Q: What is the target, and where does the binder sit?

A: It is a bacterial DUF177 domain-containing protein, possibly just one domain of it. The binder, a 115-residue nanobody, sits against strands and a nearby loop. All structures and binding outcomes here are computed predictions, not measurements.

Q: These are the sequences, each numbered sequentially rather than by an antibody scheme.

Target: MRIPSAIAPEVRETILFRIEDDPNISEISAENELRLIELAGGADSQPKRLILKGRLKFEFSCECARCLKKIIQPIVTEFESLIDLNAGTIEAKDIEAPPEEGLFKMKSSDEIDLYEELRQRVYLSIPHIIYCRSDCKGLCFICGCDLNVSECGCSRDEKDGQFSVLKKLLHDD

Starting binder: QVQLQESGGGLVQPGGSLRLSCAASGSTSLIEIQGWYRQPPGKQREWVATINVFDRATYADSVKGRFAISRDNAKNTVYLQMNDLKPEDTAVYYCNAERNNRSSWGQGTQVTVSS

In silico complex, binder last:
Amino acid sequence: MRIPSAIAPEVRETILFRIEDDPNISEISAENELRLIELAGGADSQPKRLILKGRLKFEFSCECARCLKKIIQPIVTEFESLIDLNAGTIEAKDIEAPPEEGLFKMKSSDEIDLYEELRQRVYLSIPHIIYCRSDCKGLCFICGCDLNVSECGCSRDEKDGQFSVLKKLLHDD
Amino acid sequence: QVQLQESGGGLVQPGGSLRLSCAASGSTSLIEIQGWYRQPPGKQREWVATINVFDRATYADSVKGRFAISRDNAKNTVYLQMNDLKPEDTAVYYCNAERNNRSSWGQGTQVTVSS
Repeated sequence: MRIPSAIAPEVRETILFRIEDDPNISEISAENELRLIELAGGADSQPKRLILKGRLKFEFSCECARCLKKIIQPIVTEFESLIDLNAGTIEAKDIEAPPEEGLFKMKSSDEIDLYEELRQRVYLSIPHIIYCRSDCKGLCFICGCDLNVSECGCSRDEKDGQFSVLKKLLHDD
Repeated sequence: QVQLQESGGGLVQPGGSLRLSCAASGSTSLIEIQGWYRQPPGKQREWVATINVFDRATYADSVKGRFAISRDNAKNTVYLQMNDLKPEDTAVYYCNAERNNRSSWGQGTQVTVSS
């Protein structure tokens, strides 16, 4: 991705990439914006600090947390990161809710590789709990049948104790 | 955070067609899944069709080949084209949007197929 300059202070690019060695994550579409926020002092006025804004979308192969069916979960997330091209004294006090420092490496004097930052943002975006649908009824605690398709005859009349609590969780949220 | 407004419902003869619209407003950039549900008279709400952020559509068996879901991202609007309508398609149709396992619902639009 090209680095912004004083003449072109915002650069936008959509990057398509894959995370190596993770088959559960599809190709990622990253809609990125790099914005120049600071120039280095001196005659050359090189870029010093940038803001990276990104919108990621991808599919995550997983299992429903309630019924254990295999699903493909679409994920969309947005983020901001600070890119500090040169180590130095930079005040981020004028940035509303200052972003965390982003990972990068330079491909050339004017081209940046954001792979590690984007990879981290992908993993941070994956929920710990995913359902196949918001109203999934899950599995019977006793026999393992899929309550979305059928009702089993297992001890549903045991309304006291731990089974009653589990049934409430499966039906009420 | 996300507001949904259905339109396009009405009365139609069997074999007819109708197109429902669902306009989304508010924080729409992070919507992952959109869809249509319906509630027939005296019955529970049932799923009809879903479209995700990658434009991948899925349908309930009862509507496959007759209904088509689509999206216009420029208008933040999802459509349900309903063809070959039958009396059993009579219901209140609700649009839905999901973001991070949270659902938003519209108010519903009545579709009546009378014969």

Which residues form the site?

A: The target's strands contribute Arg55, Lys57 to Glu59 and Gln73 to Glu78, and its loop contributes Pro127 and Ile129 to Asp135. The starting binder, our first baseline, meets the strands with CDR1 and CDR2.

Q: Is E98R predicted to let the binder engage the target more strongly?

A: No, far less strongly. Glu98 in CDR3 only grazes the target's Ser134, yet with arginine no reliable pose emerges. So faint a contact doesn't explain the drop.

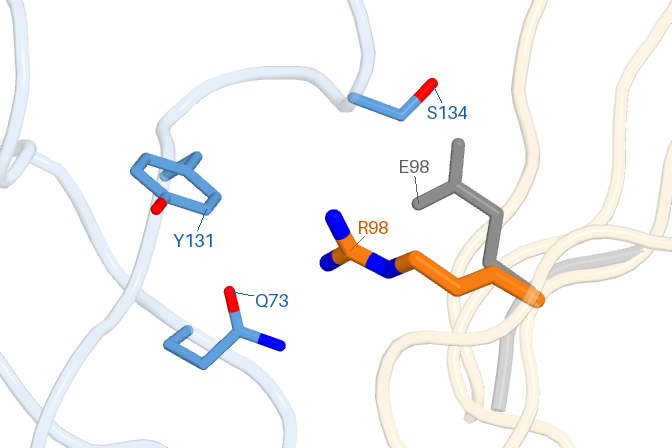
E98R is overlaid on the earlier pose near Gln73, Tyr131 and Ser134, with the old side chain gray, the new one orange and target residues blue. These views use one predicted model apiece and draw its polar contacts as dashes; the text counts only contacts that most of the models share.

Q: Does predicted binding rise after S29D, E32W and N101I together?

A: No, it falls sharply, with no dependable pose. In CDR1, Ser29 hydrogen-bonds to the target's Arg55 and Glu78, while Glu32 lies against Ile75 and Val76 and bonds to the Val76 backbone. Asn101 in CDR3 just brushes Ile129. Aspartate may repel Glu78 and tryptophan may crowd the strand, but neither is tested alone.

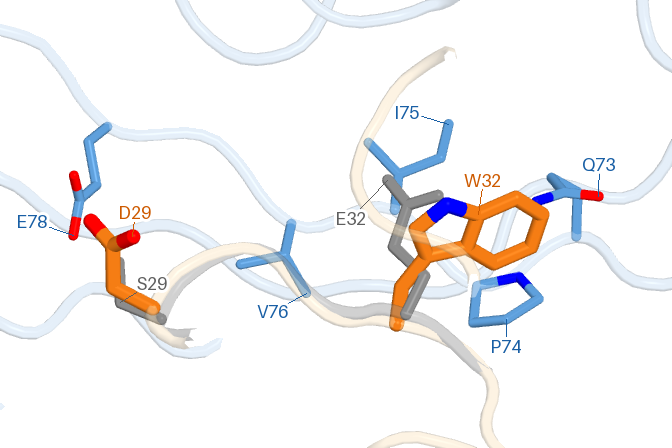
E32W and S29D are overlaid on the earlier pose beside the target's Gln73 to Val76 and Glu78.

Q: Is the S29D, I31L, E32D variant a tighter or looser binder in the model?

A: Much looser, and it cannot be placed reliably. Ile31 hardly meets the target's Val76, so the other substitutions are likelier causes: Asp29 again brings negative charge toward Glu78, and the shorter Asp32 may not reach the Val76 backbone.

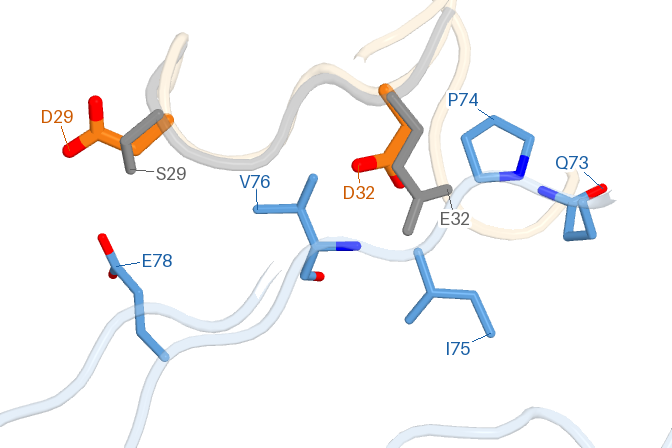
E32D and S29D are overlaid on the earlier pose near the target's Pro74, Val76 and Glu78.

Q: Should L30F let the binder engage more strongly?

A: No, far less strongly, by prediction. Leu30 in CDR1 rests against the target's Val76, Thr77 and Glu78. Phenylalanine gives no trustworthy pose, perhaps because its rigid ring fits that surface poorly.

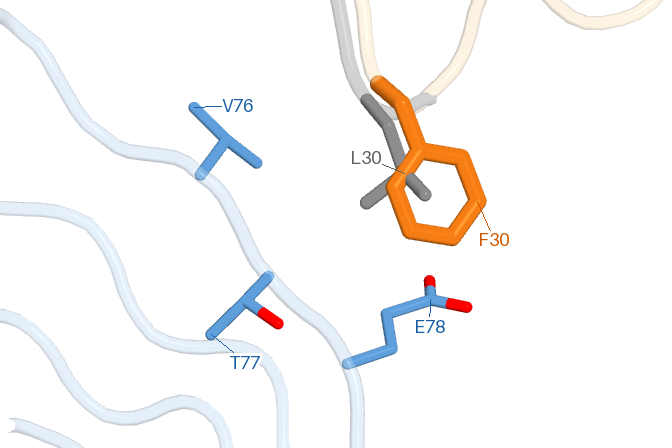
L30F is shown with the target's Val76, Thr77 and Glu78.

Q: Does computed binding rise after N52H?

A: No, it falls steeply. Asn52 in CDR2 sits against the target's Pro74. With histidine the placement becomes uncertain, suggesting little room for a ring.

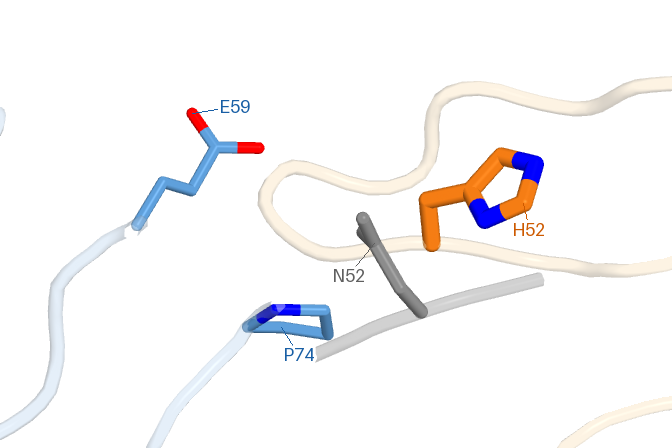
N52H is overlaid on the earlier pose near the target's Glu59 and Pro74.

Q: Is the I33Q variant predicted to be tighter or looser?

A: Tighter, and it becomes the baseline. Isoleucine and glutamine at this CDR1 position both lean on the target's Pro74, so the contacts leave the gain unexplained.

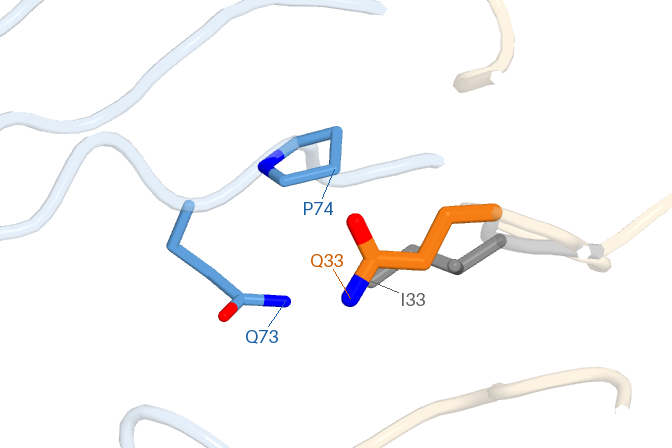
I33Q is shown with the target's Gln73 and Pro74.

Q: With Gln33 in place, is E98R expected to strengthen engagement?

A: No, it weakens it greatly. Glu98 still only skims the target's Ser134, and arginine again yields no credible pose. Reversing a charge beside the binder's own Arg99 may make CDR3 too positive.

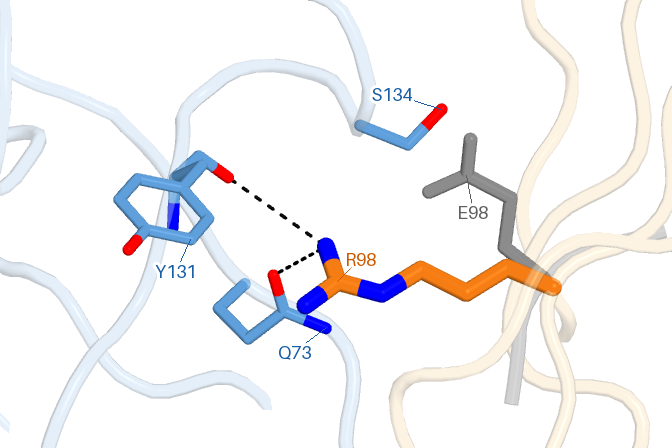
E98R is shown near the target's Gln73, Tyr131 and Ser134.

Q: Does modelled binding rise after V53P, F54L and S103T?

A: No, it falls a long way, without a settled pose. In CDR2, Val53 touches the target's Val76 and Phe54 covers Lys57 to Glu59, while Ser103 in CDR3 hydrogen-bonds to Ser134. Proline could distort CDR2 and leucine offers less surface, but the effects can't be separated.

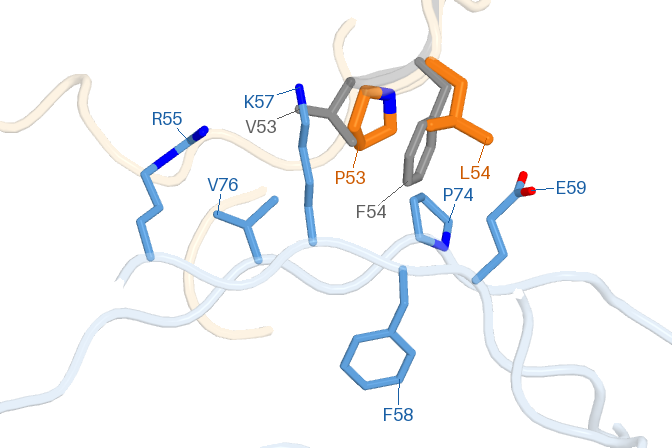
V53P and F54L are overlaid on the earlier pose near the target's Lys57 to Glu59, Pro74 and Val76.

Q: Is the S29R variant tighter or looser in prediction?

A: Neither; it roughly matches the baseline, which keeps serine. Arginine retains the backbone hydrogen bond with the target's Arg55 and turns the hydrogen bond to Glu78 into a salt bridge. It also brings positive charge near Arg55, which may offset the benefit.

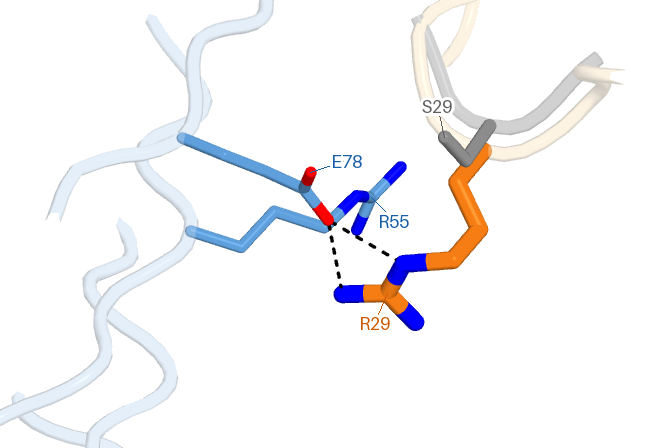
S29R is shown with the target's Arg55 and Glu78.

Q: Is N101Q predicted to let the binder engage more strongly?

A: Yes, more strongly, and it joins the baseline. Asn101 hydrogen-bonds to the backbone of the target's Ile129. Glutamine bonds to the Tyr131 backbone instead and nestles against Ile130, so its extra methylene seems to provide useful reach.

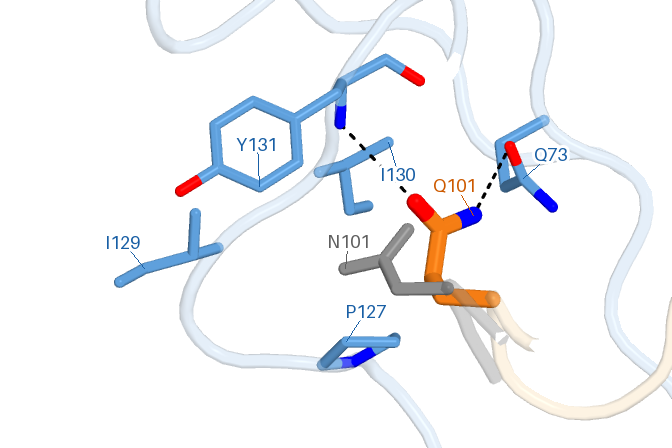
N101Q is shown with the target's Pro127 and Ile129 to Tyr131.

Q: On that baseline, does computed binding rise after E98R?

A: No, it falls sharply. Glu98 now has no lasting target contact, yet arginine leaves the pose unresolved. That points to charge or loop shape rather than a lost bond.

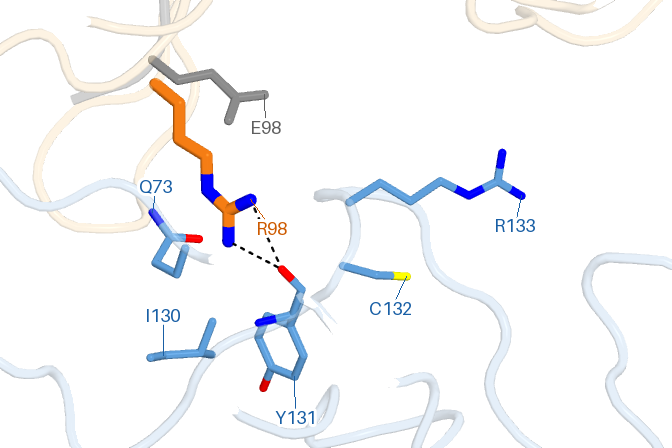
E98R is shown near the target's Gln73 and Ile130 to Arg133.

Q: Is the N52T variant modelled as tighter or looser?

A: Tighter, and it is carried forward. Threonine touches the target's Pro74, as asparagine does. The binder's Phe54 now reaches Pro74 too, and framework Trp47 meets Arg133. The compact, branched side chain may help the binder seat itself.

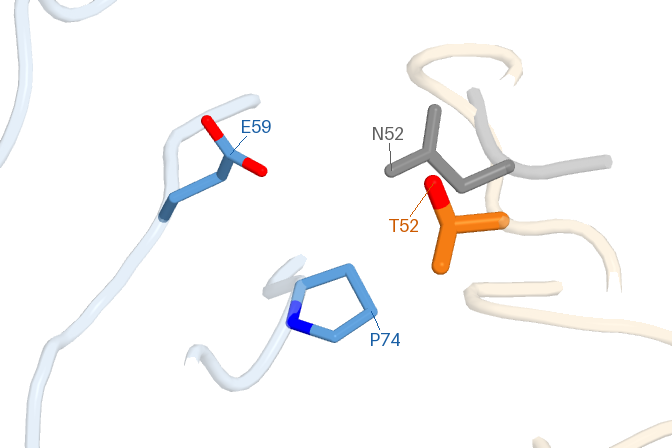
N52T is shown with the target's Glu59 and Pro74.

Q: With Thr52 present, should S29R strengthen engagement?

A: No, predicted binding is about as strong, so Ser29 stays. Both residues make the backbone hydrogen bond with the target's Arg55. Arginine adds a salt bridge to Glu78, which may be worth little if exposed to water.

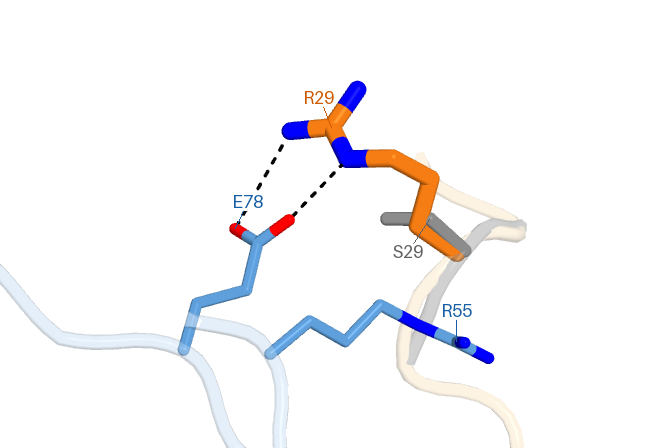
S29R is shown beside the target's Arg55 and Glu78.

Q: Does predicted binding rise after S103D?

A: No, it stays flat, and the baseline is unchanged. Serine and aspartate both hydrogen-bond to the target's Ser134, so either small polar residue seems adequate.

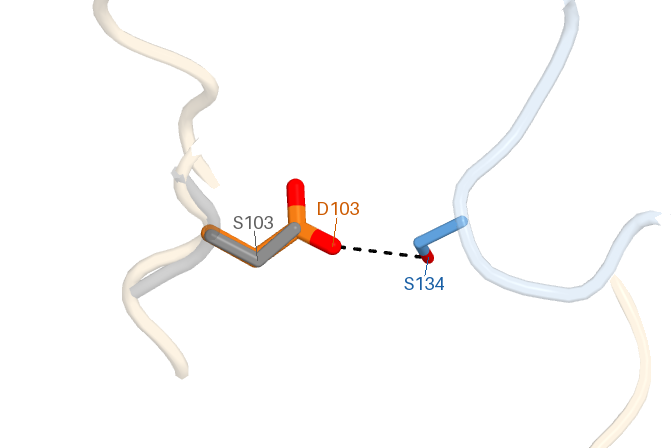
S103D is shown with the target's Ser134.

Q: Is the L30D, E98L, Q101L variant expected to be tighter or looser?

A: Far looser, with no convincing pose. Aspartate replaces Leu30's nonpolar contact with the target's Val76 to Glu78. Leucine side chains cannot supply Glu98's current hydrogen bond to Ser134 or Gln101's to the Tyr131 backbone. Any of these could matter.

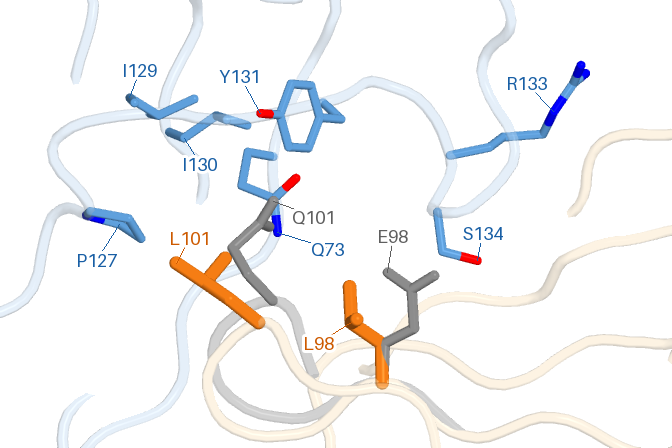
Q101L and E98L are overlaid on the earlier pose near the target's Pro127, Ile130, Tyr131 and Ser134.

Q: Are E98R, R99I and S103D together predicted to strengthen engagement?

A: Yes, and this design becomes the baseline. Position 98 trades its bond to the target's Ser134 for one to the Tyr131 backbone, plus contact with Arg133. Position 99 has no stable contact before or after. Asp103 now only brushes Ser134, which gains a bond from framework Tyr37. The Leu30–Val76 and Gln33–Pro74 contacts are lost.

Removing Arg99 and adding Asp103 may balance the charge of Arg98. However, Thr52 is also new since E98R was last tried alone, so no single substitution earns the credit.

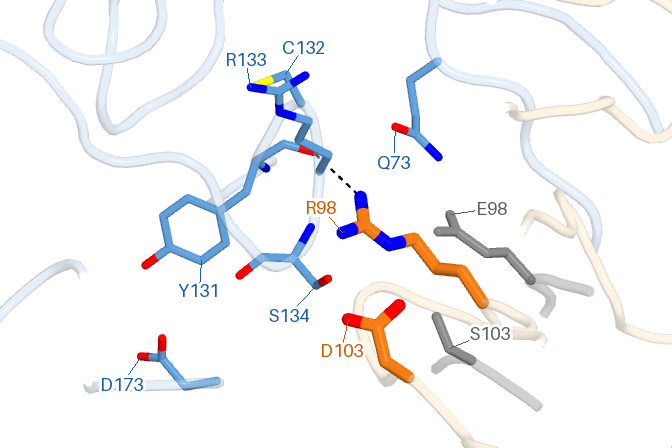
E98R and S103D are shown near the target's Gln73 and Tyr131 to Ser134.

Q: Does modelled binding rise after F54R?

A: No, it falls heavily, and no firm pose remains. Phe54 spreads across the target's Lys57, Phe58, Glu59 and Pro74. Arginine gives up that aromatic face and may be repelled by Lys57.

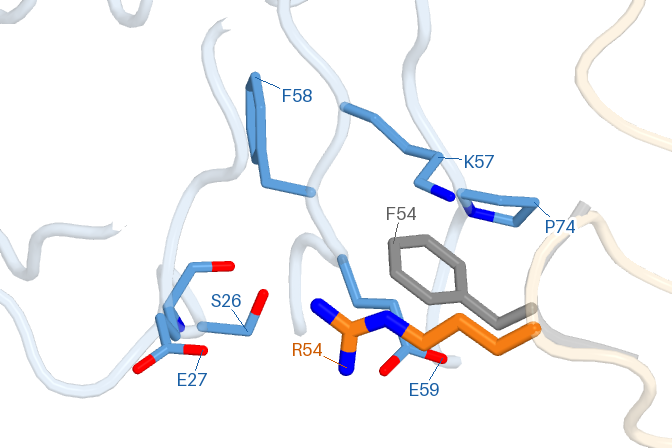
F54R is overlaid on the earlier pose near the target's Lys57 to Glu59 and Pro74.

Q: Is the S29H, L30F, T52A variant tighter or looser by prediction?

A: Much looser, so the baseline stands. His29 keeps the backbone bond with the target's Arg55 but loses Glu78, Phe30 touches Glu78 but not Thr77, and Ala52 still meets Pro74. The pose shifts, giving the binder's Glu32, Gln33 and Val53 new contacts with Gln73, Pro74 and Glu59, respectively. Meanwhile Glu32 loses its Val76 backbone bond, and Tyr37 leaves Ser134 and Asp135. Those losses plausibly outweigh the gains.

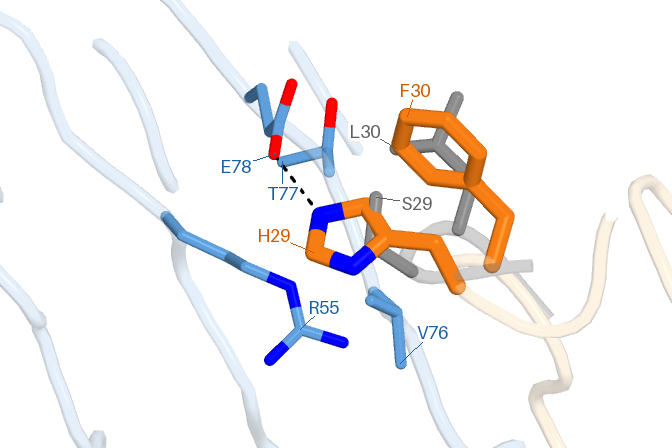
S29H and L30F are shown with the target's Arg55 and Val76 to Glu78.

Q: Which design is best overall?

A: The one carrying I33Q, N52T, E98R, R99I, N101Q and S103D. It is predicted to bind far better than the start, with a confidently modelled interface.

Final binder: QVQLQESGGGLVQPGGSLRLSCAASGSTSLIEQQGWYRQPPGKQREWVATITVFDRATYADSVKGRFAISRDNAKNTVYLQMNDLKPEDTAVYYCNARINQRDSWGQGTQVTVSS

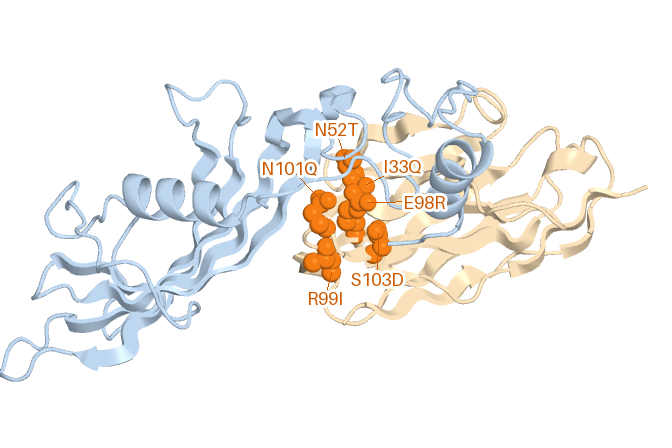
The final complex is shown with the target pale blue, the binder pale orange and side chains that differ from the start as orange spheres.

Q: What does this target want from a binder?

A: Along the strands, the predictions favor serine or arginine at binder position 29 facing Arg55 and Glu78, leucine at 30 against Thr77 and Glu78, and glutamate at 32 bonding to the Val76 backbone. Glutamine is preferred to isoleucine at 33, for unclear reasons. In CDR2 they favor a compact threonine at 52 against Pro74, nonpolar Val53 on Lys57 and Val76, aromatic Phe54 across Lys57 to Glu59, and Arg56 forming a salt bridge with Glu59.

At the target's loop, they favor long hydrogen-bond donors, Gln101 and Arg98, that reach the Tyr131 backbone, though Arg98 helps only in the design that also has Ile99 and Asp103. The framework's Tyr37, Trp47 and Trp105 cover Arg133 to Asp135.

The predictions argue against phenylalanine at 30, histidine at 52, arginine at 54 and E98R on its own. Aspartate at 29 or 30 and replacements for Glu32 also look unfavorable, but appear only alongside other substitutions.